Researcher: The target is Sjogrens syndrome scleroderma autoantigen 1.

Target sequence: MSEDVKRMADLLKSGATMLSDVCPICGTPLFKVKGEVFCAKCNKPVVYQKAMSPQATLSPGYLLDSVEMTIIGKISEANEILKIEKDPEKLSLYSNLVFGWLSMLEKLRGLKDSFKE

Starting minibinder: MSEEEKMSIAEFKPRITMFRLQYIMLRNYLRKNPNAPDARKARRDYRIARRVYFTMLIVLKAMEAN

Predicted complex (target, then binder):
């Protein structure tokens, strides 16, 4: 068991959070401990001056793919409901939702085509 | 193992799944779009997500091994 892996395990057991970024020196995932950023392999604090938003800004093309998957998932969920729903009012509601999601998907795919260049 | 340690492990496990999905989706995006305008940033995002995911696997084994 390497010493840095043991330190990381101990940090997590004590409530530290592993971040979605890595140490600029050694590439080891960083931890946030009581508001301070720490590298378990270098075993010292890391000055982290970029904004620590809950989600780092992802590449635009990847983000569009992620949104597309979410919309497809919502359509799939509504389709399962439509298979068993018999109330005309609820069928109309879900049909309108699916239409809106399909329209968004069409626009999203058009935007994605502009990024393939 | 204390209740606090059990809660830390329980909170950590779902994040492993999130990072697995993230690095796989980034890999697939890059395979389909190697020359995209954001490909350089996507490659950086991929390398980080992959590194974090595999580190999480090793650390989880260490947490559960005592």
């Amino acid at each position: 068991m390497s010493e840095d892996v043991k330190r990381m395990a101990d940090l997590l057991k004590s409530g530290a959070t592993m971040l979605s970024d890595v140490c600029p020196i050694c590439g080891t995932p960083l931890f946030k401990v009581k508001g301070e950023v720490f590298c378990a392999k270098c075993n010292k604090p890391v000055v982290y001056q970029k904004a620590m938003s809950p989600q780092a800004t992802l590449s635009p093309g990847y983000l569009l793919d992620s949104v597309e998957m979410t919309i497809i998932g919502k359509i799939s969920e509504a389709n399962e409901i439509l298979k068993i729903e018999k109330d005309p009012e609820k069928l109309s509601l879900y049909s309108n939702l699916v239409f809106g999601w399909l329209s968004m998907l069409e626009k999203l795919r058009g935007l994605k085509d502009s990024f393939k260049e | 193992m204390s209740e606090e340690e059990k809660m830390s492990i329980a909170e950590f496990k779902p994040r492993i799944t999130m990072f697995r999905l993230q690095y796989i989706m980034l890999r697939n995006y890059l395979r389909k779009n190697p020359n995209a305008p954001d490909a350089r940033k996507a490659r950086r995002d991929y390398r980080i997500a992959r590194r974090v995911y595999f580190t999480m696997l090793i650390v989880l084994k260490a947490m559960e091994a005592n």

Modeller: All structures and binding outcomes here are predictions, with no experiment behind them.

Researcher: What does V52R do in the first round?

Modeller: Computed binding goes down sharply, so the starting design remains the template. V52, on the binder's second helix, rests against target P29. With arginine there, the binder has no reliable placement on the target. The likely reason is that a long, charged side chain cannot fit a spot suited to a compact, nonpolar one.

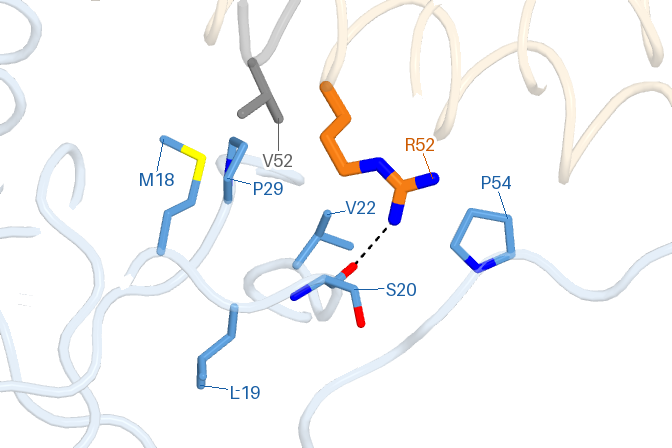
V52R near target M18, L19, S20, V22 and P29, with the old side chain in gray, the new one in orange and target residues in blue. Each close-up shows one of several predicted models, with close polar atoms joined by dashes; a bond that most other predictions lack is treated as absent in the text.

Researcher: And R15I, on the binder's first helix?

Modeller: It causes a large drop in computed binding and is set aside. Binder R15 donates a hydrogen bond to the backbone of target M18. Isoleucine is shorter, branches close to the main chain and has no side-chain donor. The variant yields no trustworthy complex, so it is unclear which difference matters.

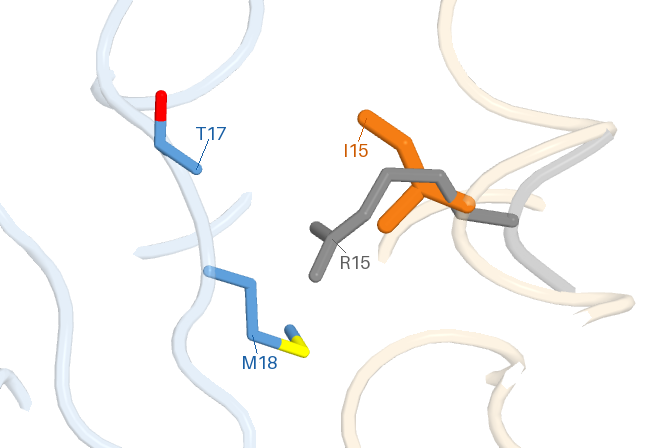
R15I beside target T17 and M18, with the variant laid onto the earlier design's pose.

Researcher: What about E11R, a turn back along that helix?

Modeller: Computed binding goes up, and this variant becomes the template. Binder E11 has no consistent partner on the target, and the arginine only grazes target I81. Reversing the charge may suit nearby acidic residues of the target, but that is an inference, since so faint a contact does not explain the gain.

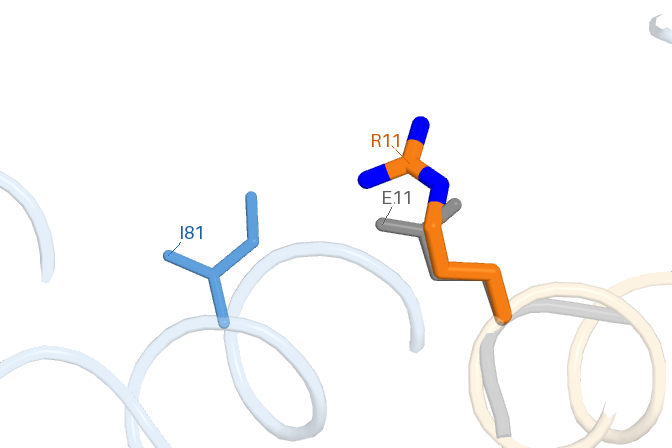
E11R and target I81, with the old binder laid onto the new pose.

Researcher: With R11 in place, how does E5D fare?

Modeller: Computed binding holds about steady, and the template keeps E5. This glutamate, early in the first helix, lies against target K13. The shorter aspartate keeps that contact and forms a salt bridge with the lysine, while binder S8 loses its hydrogen bond to the backbone of target L12. The gain and loss may offset each other.

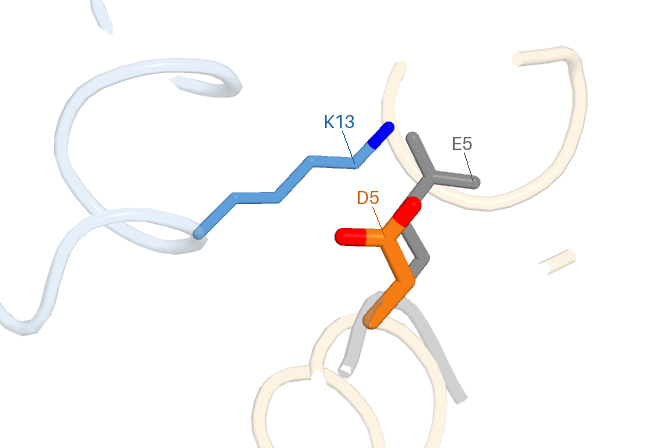
E5D shown with target K13.

Researcher: What happens with K41E, on the second helix?

Modeller: There is no real change in computed binding, so the mutation is not kept. Binder K41 just brushes target T57, and the glutamate makes similarly light contact with target Q55 and A56. Neither engages the target firmly, which probably explains why the charge can be reversed.

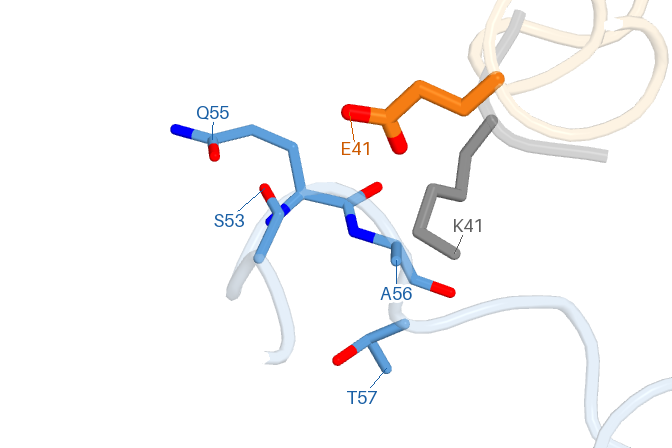
K41E among target S53, Q55, A56 and T57.

Researcher: Back on the first helix, what comes of S8A?

Modeller: It leaves computed binding about level, and the template is unchanged. Binder S8 hydrogen-bonds to the backbone of target L12 and K13. Alanine lacks the hydroxyl for that but still sits against K13. Those bonds seem to add little, perhaps because water can satisfy the same groups.

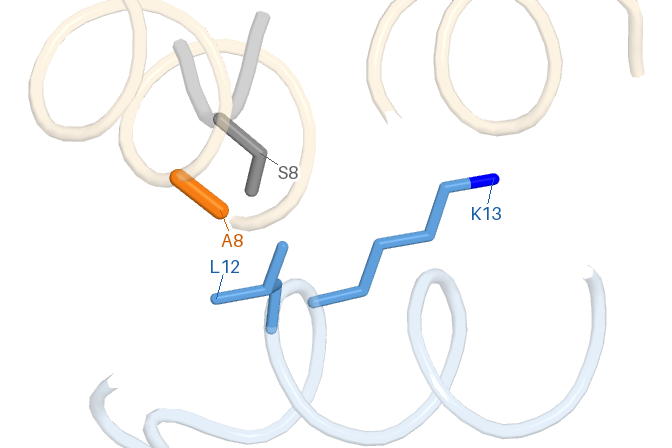
S8A next to target L12 and K13.

Researcher: How about the charge reversal R51E?

Modeller: Computed binding goes down, so the binder keeps R51. From the second helix, the arginine lies over G27 in a target loop, whereas the glutamate contacts target V22 instead. Losing the fit against G27 may be the cost, and a negative charge in the neighbourhood of target D21 could add to it.

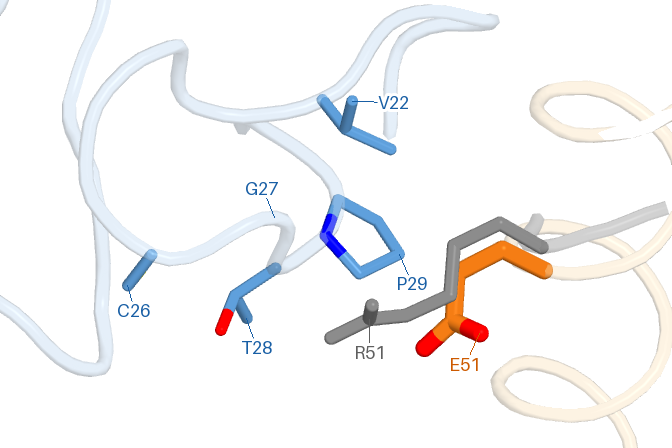
R51E with target V22, C26, G27, T28 and P29.

Researcher: What does the round with Q22R show?

Modeller: A fall in computed binding, which leaves the template as it is. Binder Q22, on the first helix, scarcely reaches target M69, while arginine makes fuller contact with it. More contact need not help: placing a charge against a nonpolar methionine may cost more in lost hydration than the packing returns.

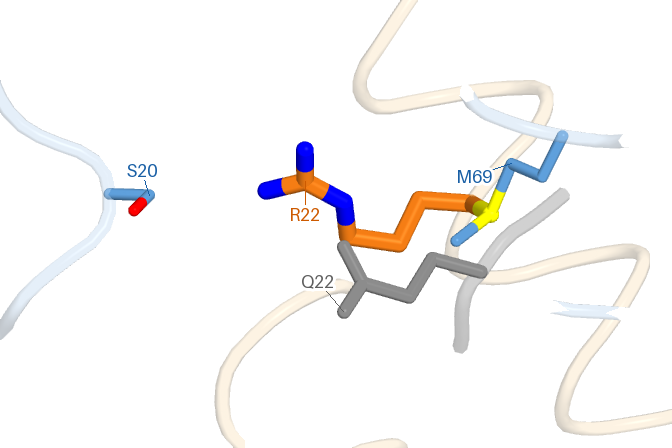
Q22R near target S20 and M69.

Researcher: And A10Y, which puts a ring on the first helix?

Modeller: Computed binding is essentially unmoved, and the binder retains A10. The alanine skims target E80. Tyrosine hydrogen-bonds to the backbone of E80 and leans on both that residue and target I84. Meanwhile, binder S8 loses its bonds to the backbone of target L12 and K13. The new contacts bring no net predicted benefit.

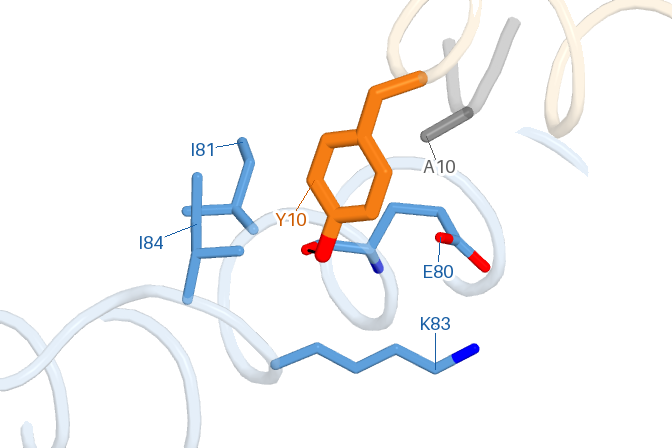
A10Y alongside target E80, I81, K83 and I84.

Researcher: What follows from M25A, further along that helix?

Modeller: Computed binding comes out about the same, and the mutation is not carried forward. Binder M25 lies across target D65 and M69, while alanine makes no lasting contact. A methionine can look well seated and still contribute little, possibly because holding its flexible chain still offsets the packing.

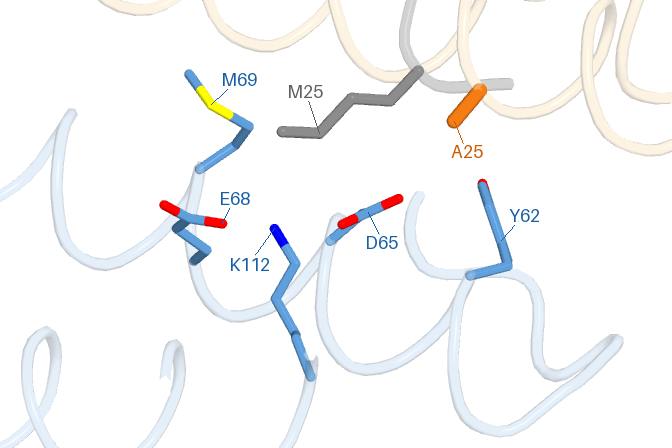
M25A with target Y62, D65, E68, M69 and K112.

Researcher: What about the same substitution on the second helix, M56A?

Modeller: Computed binding goes up by a large margin, and the template now carries E11R+M56A. Both methionine and alanine at binder position 56 touch target M18. With alanine, however, binder F19 gains contact with target M18 and L19, and binder R15 with target T17. This suggests that the methionine crowds the site, and that trimming it lets the first helix settle against the target loop.

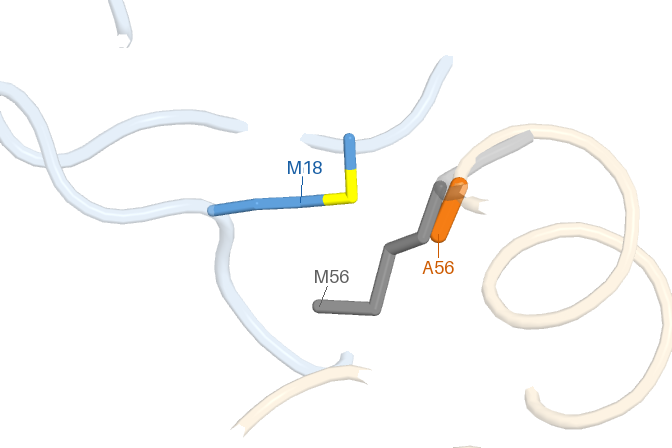
M56A beside target M18.

Researcher: On that template, how does K41R do?

Modeller: It makes little difference to computed binding, so lysine stays. Binder K41 now rests on target T57, while arginine only flicks past target S53, P54 and Q55. The charge is preserved, and the contact with T57 appears dispensable.

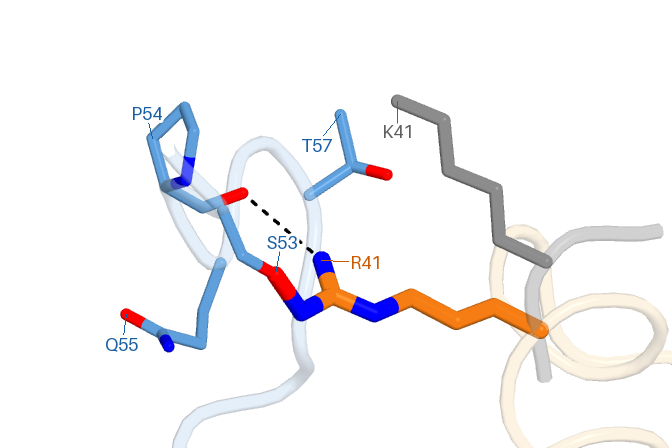
K41R near target S53, P54, Q55 and T57.

Researcher: And I48Y, in the middle of the second helix?

Modeller: That sends computed binding down, and the template keeps I48. The isoleucine fits against target D21 and V22, whereas tyrosine keeps V22 and loses D21. A compact, branched side chain probably follows this loop better than a long, flat ring does.

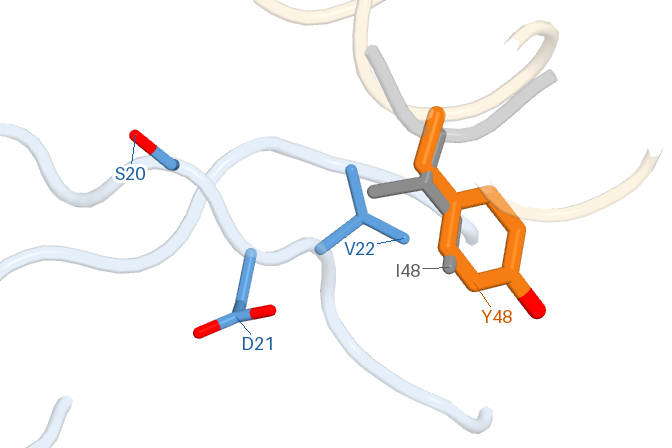
I48Y with target S20, D21 and V22.

Researcher: The binder has its own M18, on the first helix. What does M18L do?

Modeller: Computed binding stays roughly flat, and the template does not change. Binder M18 has glancing contact with target S20 and M69, and leucine retains just the light touch on S20. Elsewhere, binder D38 gains a hydrogen bond to target S59, without evident benefit. Either nonpolar side chain seems adequate at so loosely engaged a position.

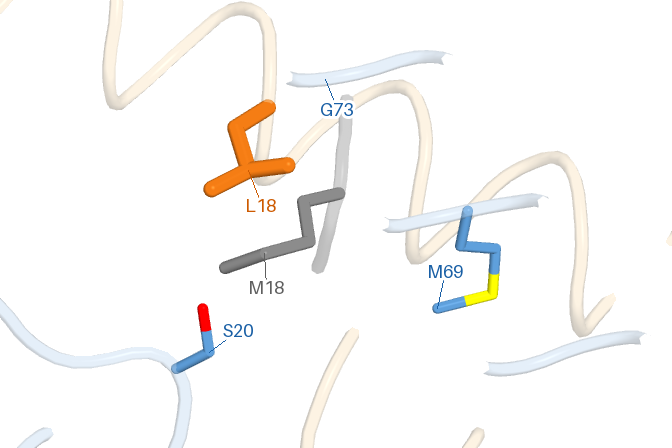
Binder mutation M18L near target S20, M69 and G73.

Researcher: Returning to binder position 15, what about R15W?

Modeller: Computed binding is about unchanged, and arginine stays in the template. Tryptophan keeps the contact with target T17 but loses the hydrogen bond to the backbone of target M18. The binder also shifts: its S8 meets target K13 and its R51 meets target P29, while its M25 leaves target D65 and M69 and its Y29 leaves target Y62.

So the hydrogen bond is not essential, at least in this template. Arginine and tryptophan both offer reach and a flat surface, which isoleucine lacks, and that may be what counts. The comparison is imperfect, because the isoleucine variant has neither E11R nor M56A.

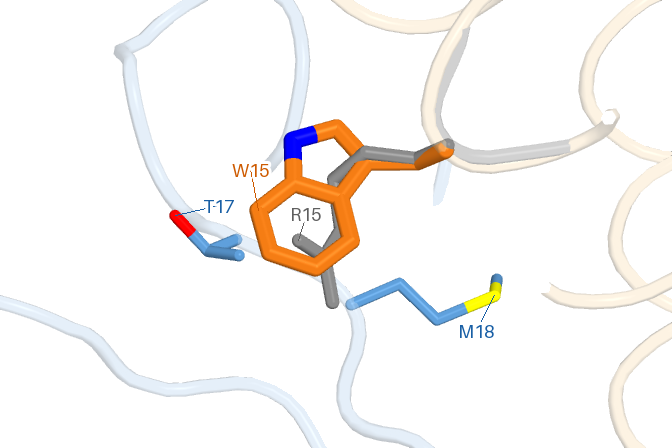
R15W beside target T17 and M18, with the old binder laid onto the new pose.

Researcher: How does M25S turn out?

Modeller: Computed binding hardly moves, so the methionine is retained. In this template, binder M25 spans target Y62, D65, S66 and M69, whereas serine only just reaches Y62. Together with the alanine result, this suggests that the interface does not depend on a large nonpolar side chain here.

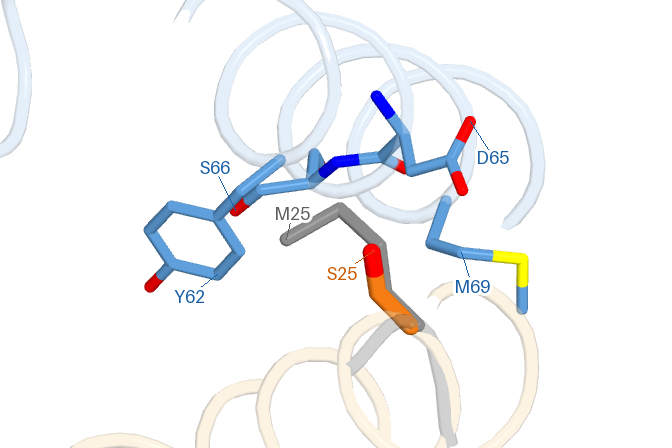
M25S with target Y62, D65, S66 and M69, the old binder laid onto the new pose.

Researcher: What about D38E, in the loop between the binder's helices?

Modeller: No clear rise or fall appears in computed binding, and the template keeps D38. The aspartate lightly touches target L58 and S59. Glutamate, longer by a methylene, lies against target T57 and L58. With the charge unchanged, this loop-to-loop contact seems to accept either length.

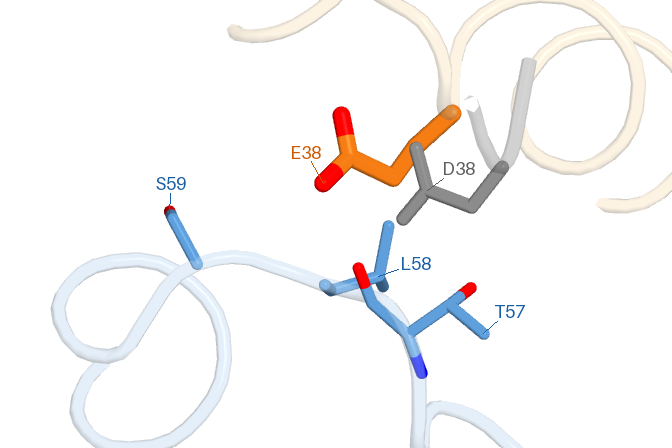
D38E next to target T57, L58 and S59.

Researcher: And K41T?

Modeller: Computed binding remains much where it is, and threonine is not adopted. Contact moves from target T57 with the lysine to target L58 with the shorter, neutral threonine. Since glutamate and arginine are tolerated too, binder position 41 appears to need no particular charge or length.

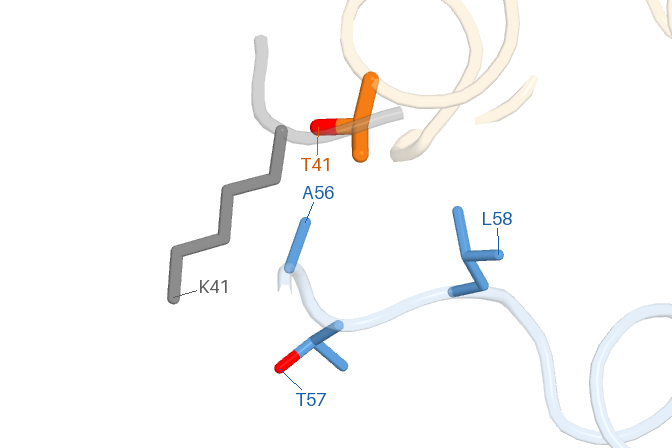
K41T near target A56, T57 and L58.

Researcher: Which design ranks best overall?

Modeller: The one with E11R+M56A. Its computed binding is far above the starting design's, and its interface is predicted with confidence.

Its sequence is: MSEEEKMSIARFKPRITMFRLQYIMLRNYLRKNPNAPDARKARRDYRIARRVYFTALIVLKAMEAN

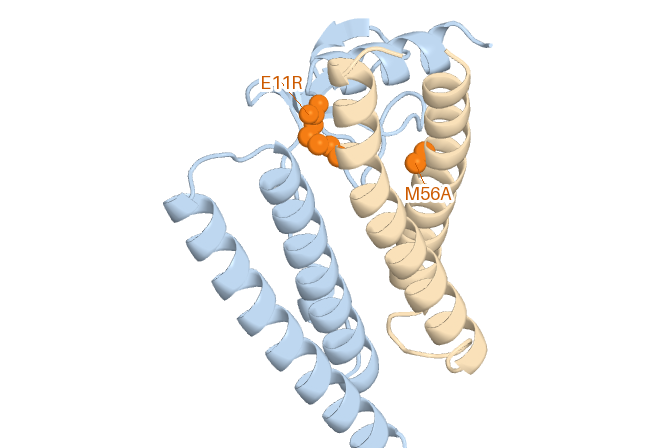
The whole final complex, with the target in pale blue, the binder in pale orange and the side chains of E11R+M56A as orange spheres.

Researcher: What does this target want from a binder?

Modeller: The predictions favor a close fit to the target loop from T17 to V22 and to nearby G27 and P29. On the binder's second helix, that means a small residue at 56, compact nonpolar ones such as valine at 52 and isoleucine at 48, and arginine over glutamate at 51. On the first helix, they favor arginine or tryptophan at 15, glutamine over arginine at 22, and arginine over glutamate at 11. In the best design, binder Q22 hydrogen-bonds to target S20.

Binder F12 and F19 cover target M18, while binder T55, I58, V59 and M63 line the target helix from V5 to K13. No round varies them, so their role is inferred from the modelled contacts alone.

Binder positions 5, 8, 10, 18, 25, 38 and 41 tolerate the substitutions tried, even where contacts appear or vanish. The predictions argue most strongly against arginine at 52, isoleucine at 15 and methionine at 56, and also against tyrosine at 48. Where the second helix meets the target loop, they favor side chains small enough to let their neighbours pack.